# A Helical Minibinder on Protein SEC13 Homolog

Target, protein SEC13 homolog: MGVNSVSWAPATSPGSIVSSAPGPGSVGNRRFVTGGSDNVLKIWSFDPASQSYKQEGEPLTGHTDWVRDVAWSPTVLQKSYIASASQDKTVRIWTSDPSSNGQWDSKVLNFDAPVWRVSWSLSGNVLAVSGADNKVSLWKENLRGEWECVKSIEE

Starting binder, 67 residues: QSEEEAWRLLRRARRELLRFVRDNDEEGFFNALYKFIAEVRSRGFSEEFRREFRAMVARLLAKIFDQ

Backbone model:
Amino acid sequence: MGVNSVSWAPATSPGSIVSSAPGPGSVGNRRFVTGGSDNVLKIWSFDPASQSYKQEGEPLTGHTDWVRDVAWSPTVLQKSYIASASQDKTVRIWTSDPSSNGQWDSKVLNFDAPVWRVSWSLSGNVLAVSGADNKVSLWKENLRGEWECVKSIEE
Amino acid sequence: QSEEEAWRLLRRARRELLRFVRDNDEEGFFNALYKFIAEVRSRGFSEEFRREFRAMVARLLAKIFDQ
């Protein structure tokens, strides 16, 4: 399996409960996401019993070609956000809230060319997207949960 | 175009643009950005470099627009 990108969830994300007593063996529910050439994203969480990371839930499906990049939003409030960039010329923004029992929904952003990189601003309010089309674009979620391009520049 | 030349440009651009981000100087950021874009256009650098340049710009732009 070819993994192209990995991104860690913030340590205080929804679903990550950490002890306030730091020290050796102090563990939270650390999670990360991978994306790769099998066209899916996979969520992994640390299992203290096995001292290893185990796949959490089913693969996140929707992309129809290689996932080039993944980014887990640093947002720690209600929802978890993951962005993925793909050779299929889309970005998918995956969301999960605490009540969804580990289920992820996605919204699709369409582009004119394969997308190579996604990254979140430090607050998680802005998604930056770049790919093969000489453009860089910035996206924000509006009050209706729709993603809008708020800035685009061309190289 | 030499790879060494390209990566030196990338490092210089990142350093200068990040300084404007840290100084909260949006006007200076865009002025510098467009000068670097013109340099990239004029040089015929590889597509790999252009992708990395765009990715770097994207990350710094996200910092500028982060409220």

The site combined target strands, bearing W116, R117, V136, L138, K151 and I153, with loops that included S121–S123, G131–N134 and the terminal E155. The binder met it through its second and third helices and a short tail. Every residue numbered above 100 here belongs to the target, and all others to the binder.

All structures and binding changes were computed, and none was measured in the laboratory. Each mutant was made from the incumbent, the best design up to that point, and compared with it.

## 1. F30M

The predicted consequence of F30M was stronger binding. In helix 2, methionine lay against target K151, as phenylalanine had. Binder R54 meanwhile traded a hydrogen bond to N134 for one to the D133 backbone. A flexible side chain may have fitted the lysine better than a rigid ring, though the contacts did not establish this. The mutant became the incumbent.

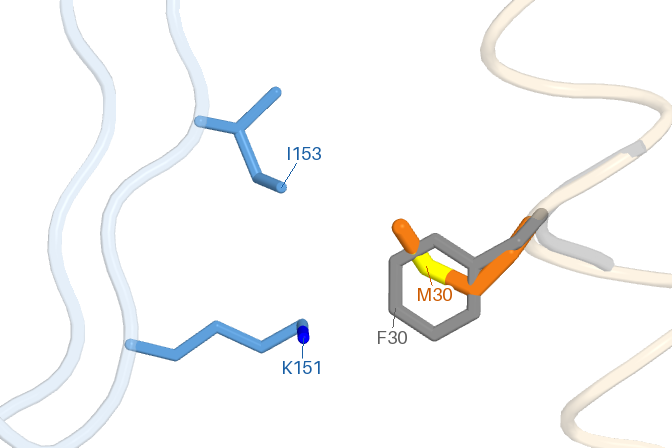
F30M near target K151 and I153, with the old side chain gray, the new one orange and target residues blue. Dashes in these pictures mark polar contacts in a single prediction; a bond that most other predictions lack is treated as absent in the text.

## 2. E52H, A55R, R59A

The computed binding call for E52H, A55R and R59A was a large loss. In helix 3, histidine gave up the E52 salt bridge to target R117, while arginine at 55 brought a positive charge close to that same residue. Alanine at 59 lost a faint contact with S119. Exchanging attraction for repulsion was a plausible cause, and the swaps were dropped.

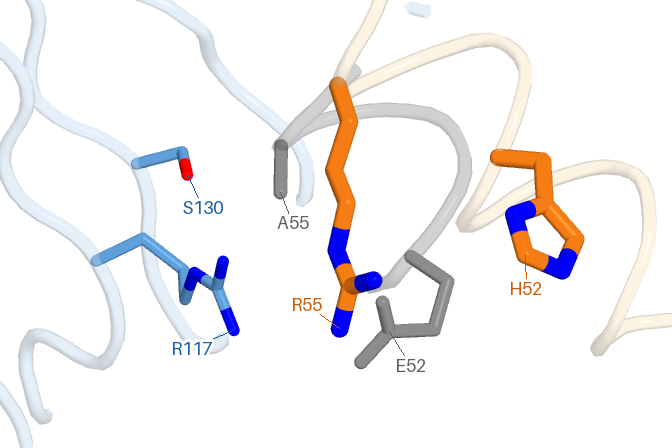
A55R and E52H with target R117 and S130.

## 3. R51L, E52F, A58L

Relative to the incumbent, R51L, E52F and A58L made the predicted interaction far weaker, leaving no dependable binding geometry. In helix 3, R51 had rested on target W116, E52 had paired with R117, and A58 had grazed A128, S130, V136 and L138. Phenylalanine could not replace the charge pair, and leucine may have crowded position 58, but their effects were not separable.

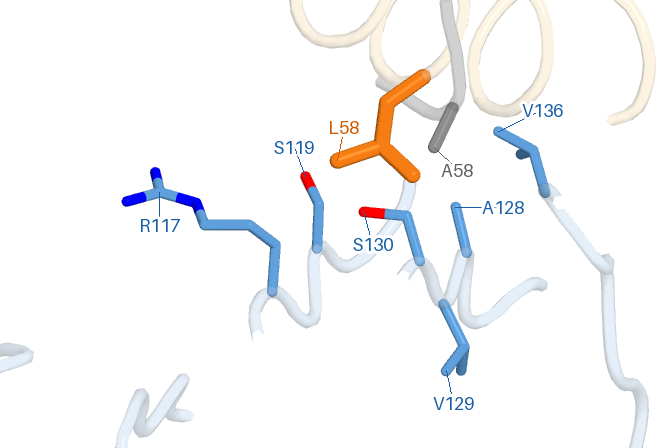
A58L among target R117, S119, A128, V129, S130 and V136.

## 4. R41K, R54S, L61Y

The modelled consequence of R41K, R54S and L61Y was much weaker binding. Lysine in helix 2 lost the R41 hydrogen bond to the target's E155 backbone. In helix 3, serine hydrogen-bonded to N134 and E155 but lacked the R54 salt bridge and its reach to G131 and D133. Tyrosine kept L138 and exchanged V136 for K151 and I153. The R50 salt bridge also disappeared, suggesting that the charged network around E155 had unravelled.

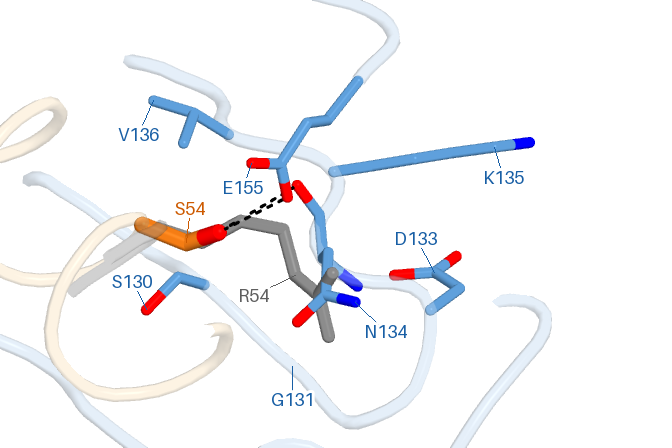
R54S with target G131, D133, N134, V136 and E155.

## 5. F53R, F65L, D66L

For F53R, F65L and D66L, the predicted binding call was a large loss, and the mutant could not be placed reliably. In helix 3, F53 had brushed target E155 and F65 had covered L138 and K151. In the tail, D66 had hydrogen-bonded to S121, S123 and the backbone of L122 and S123. A leucine side chain cannot accept such bonds, which probably contributed.

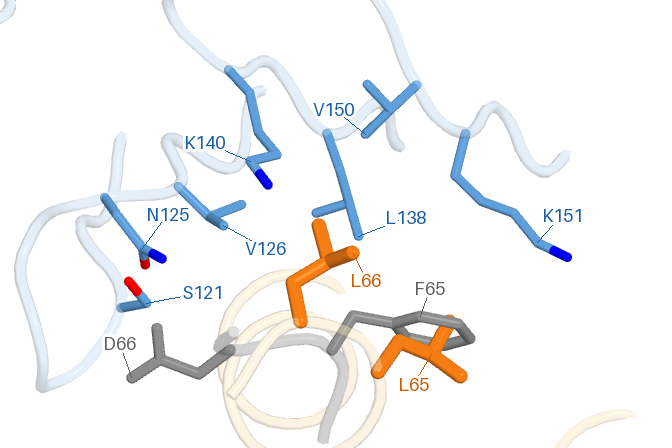
D66L and F65L near target S121, V126, L138 and K151.

## 6. E47Y, R51I, R59L

Against the incumbent, E47Y, R51I and R59L greatly weakened the computed interaction, and its geometry became uncertain. These helix 3 swaps replaced charged residues with largely nonpolar ones. E47 and R59 had only skimmed target A132 and S119, whereas R51 had lain against W116. Arginine can stack its charged end on an aromatic ring, so losing it may have mattered.

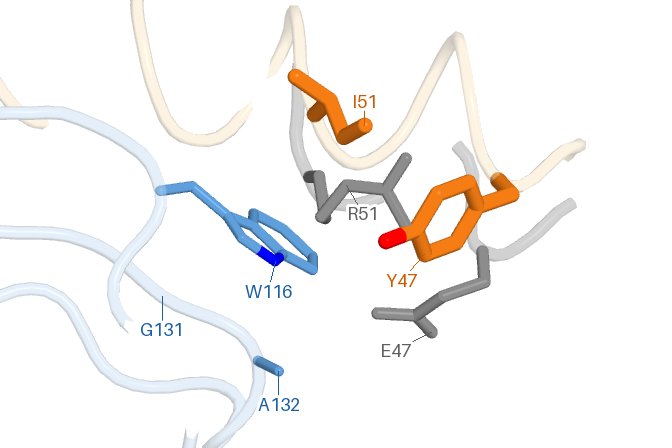
R51I and E47Y with target W116, G131 and A132.

## 7. F65I

F65I had the predicted consequence of weakening binding. At the end of helix 3, isoleucine still met target L138 and K151, but neighboring D66 lost its hydrogen bond to the L122 backbone. The broad phenyl ring presumably filled this spot, and positioned the tail, better than a smaller branched side chain. F65 was retained.

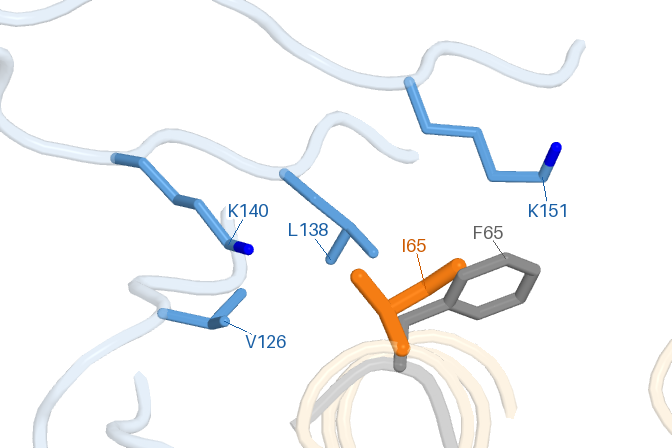
F65I with target V126, L138, K140 and K151.

## 8. I37M, R41N, R50H

The modelled binding call for I37M, R41N and R50H was a loss. All three positions faced target E155. In helix 2, methionine preserved the contact made by I37, but the short asparagine lost the backbone hydrogen bond of R41. In helix 3, histidine offered a hydrogen bond in place of the R50 salt bridge. Mostly neutral side chains seemed poorer partners for this acidic terminus.

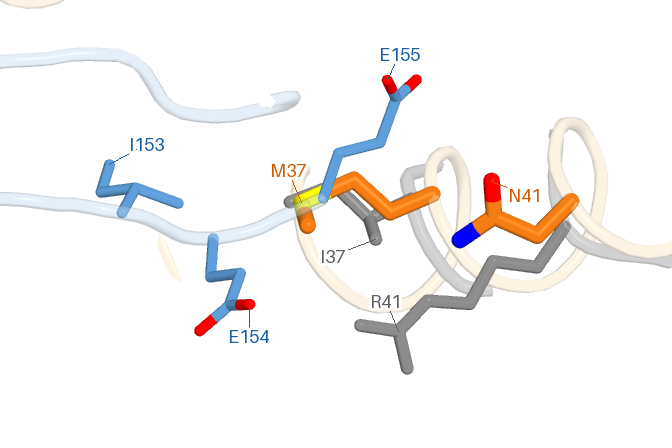
I37M and R41N with target I153, E154 and E155.

## 9. Y34A, R54K, D66M

Compared with the incumbent, Y34A, R54K and D66M made the expected interaction far weaker, with no trustworthy arrangement of the complex. Y34, in helix 2, had lightly touched target I153. Lysine kept the charge of R54 but lacked the branched guanidinium that suited bonding to G131, D133 and E155 together. Methionine removed the carboxylate facing the serine loop. Either polar change could have been costly.

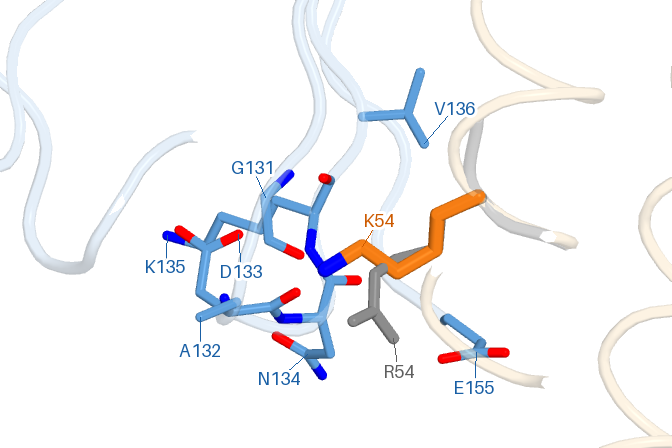
R54K laid onto the earlier design's pose, with target G131, D133, N134, V136 and E155.

## 10. A55Y, R59Q, F65A

The computed consequence of A55Y, R59Q and F65A was a steep fall in binding. Along helix 3, tyrosine kept the contact with target R117, and glutamine stayed marginally in touch with S119. Alanine at 65 only grazed V126 and L138, and both it and binder M30 lacked contact with K151. Uncovering that patch fitted the F65I result, although the other swaps may have contributed.

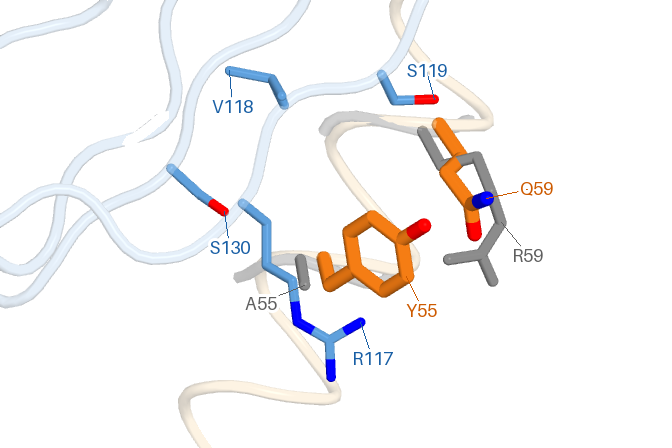
A55Y and R59Q with target R117, V118, S119 and S130.

## 11. R51D, E52L, A62G

For R51D, E52L and A62G, the predicted call was a large loss of binding, without a credible docked position. In helix 3, aspartate replaced the long cation beside target W116, leucine removed the charge opposite R117, and glycine deleted the methyl group that had met S121. As in mutant 3, both partners of W116 and R117 changed together, so neither could be singled out.

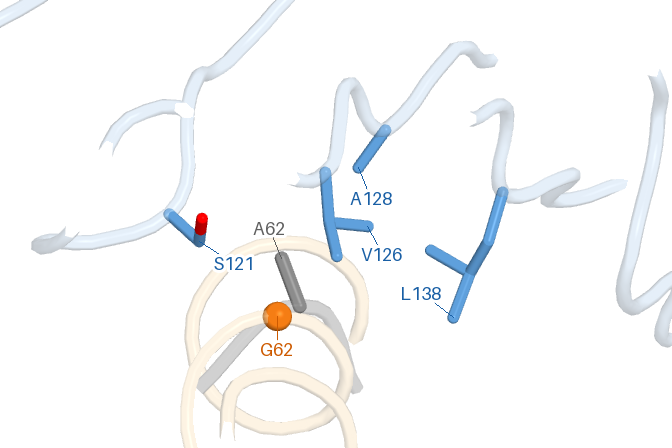
A62G with target S121, V126, A128 and L138.

## 12. E39Q

Relative to the incumbent, E39Q left the predicted interaction about the same. Neither glutamate nor glutamine at this helix 2 position had lasting contact with the target, so the charge appeared dispensable. The swap was not carried forward.

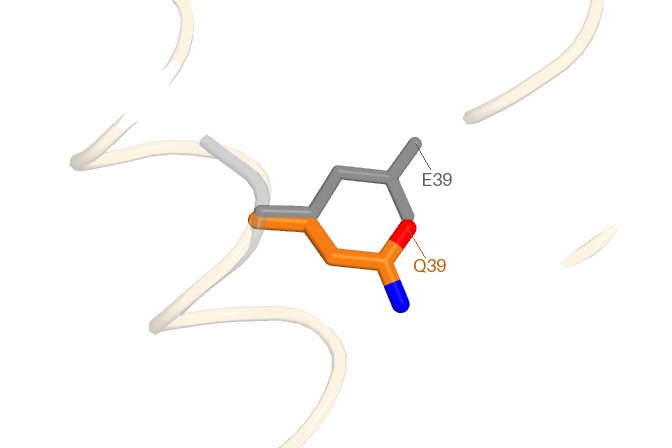
E39Q, with no target residue close enough to be drawn.

## 13. R50K

The modelled consequence of R50K was weaker binding. Arginine in helix 3 had lain against target E155 and formed a salt bridge with it, whereas lysine made only glancing contact. Positive charge alone seemed insufficient, perhaps because arginine reaches farther and can engage both oxygens of a carboxylate. R50 stayed.

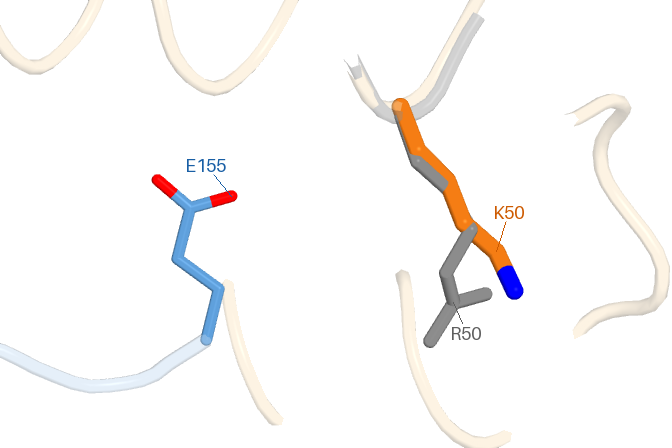
R50K with target E155.

## 14. R50K, R51Y, D66R

The computed binding call for R50K, R51Y and D66R was a large loss, and the binder's placement was unresolved. Besides altering the partner of target E155, the mutant put a neutral ring at the W116 contact and a bulky cation at the serine loop. R50K alone had cost less, so one or both of the other swaps probably added to the damage.

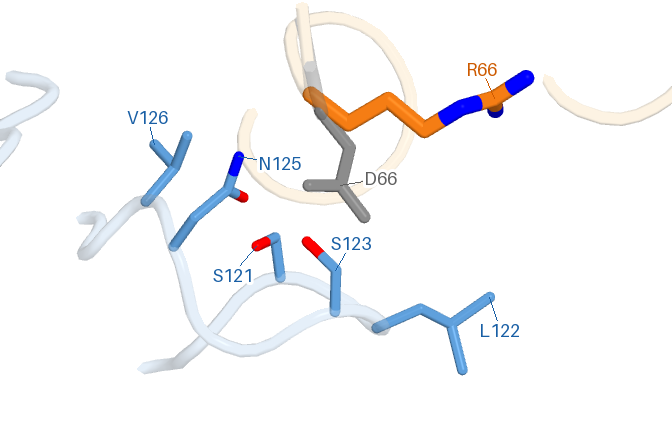
D66R with target S121, L122, S123, N125 and V126.

## 15. E48D, A58G, K63Q

Against the incumbent, E48D, A58G and K63Q made the predicted interaction stronger. In helix 3, position 48 stayed clear of the target, glycine kept light contacts with A128, V136 and L138, and glutamine newly brushed L122. Binder A62 gained contact with V126. Removing the methyl group at 58 may have let the helix settle closer, but no swap was tested alone. All three entered the new incumbent.

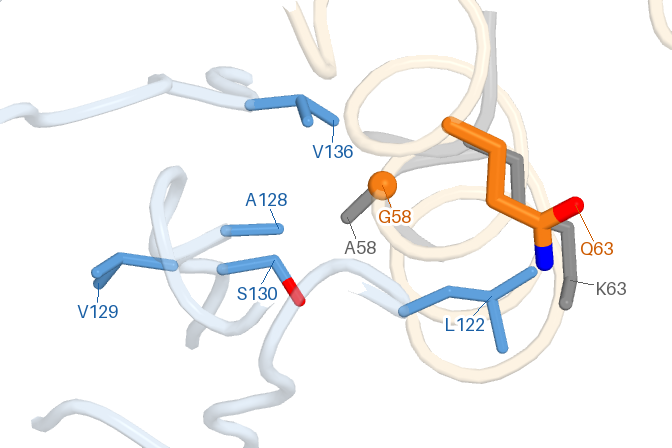
A58G and K63Q with target L122, A128, V129, S130 and V136.

## 16. R50N

The predicted consequence of R50N was weaker binding. Short, neutral asparagine lost the salt bridge and scarcely reached target E155, while binder R54 switched a hydrogen bond from the D133 backbone to N134. As with lysine, the lost pairing suggested a need for arginine's length and shape. The incumbent stood.

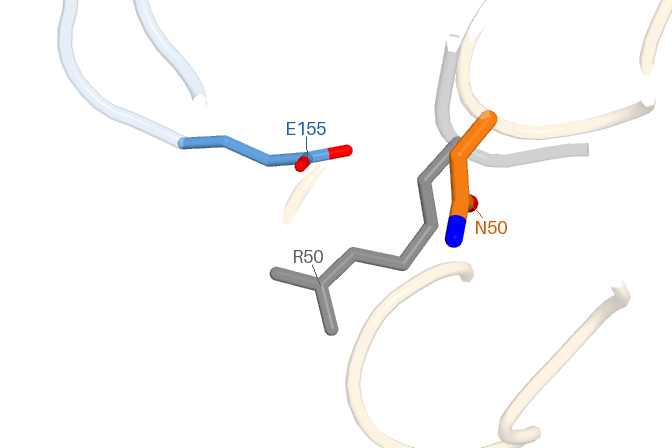
R50N with target E155.

## What the target wanted

The best design was mutant 15, carrying F30M, E48D, A58G and K63Q. Its interface was modelled with confidence, and its predicted binding far exceeded that of the start.

Final binder: QSEEEAWRLLRRARRELLRFVRDNDEEGFMNALYKFIAEVRSRGFSEDFRREFRAMVGRLLAQIFDQ

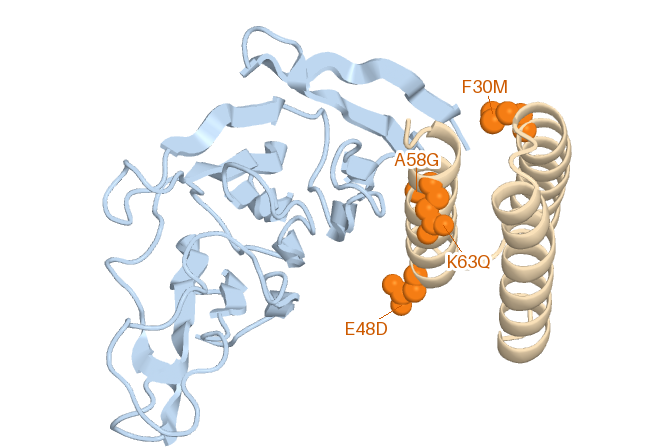
The final complex, with the target pale blue, the binder pale orange and side chains that differ from the start as orange spheres.

The predictions favored arginines at binder positions 41, 50 and 54 around target E155, with R54 also bonding to the G131 and D133 backbone. Around L138, K151 and I153 they favored the nonpolar M30, L61 and F65. Single swaps directly supported methionine at 30, arginine at 50 and phenylalanine at 65.

Combined swaps, which were less conclusive, pointed to keeping R51 against W116, an acid at 52 opposite R117, aspartate at 66 for the S121–S123 loop, and a very small residue at 58. The predictions disfavored positive charge beside R117, a smaller side chain at 65, lysine as a stand-in for the interface arginines, and hydrophobic replacements for the residues that made salt bridges and hydrogen bonds.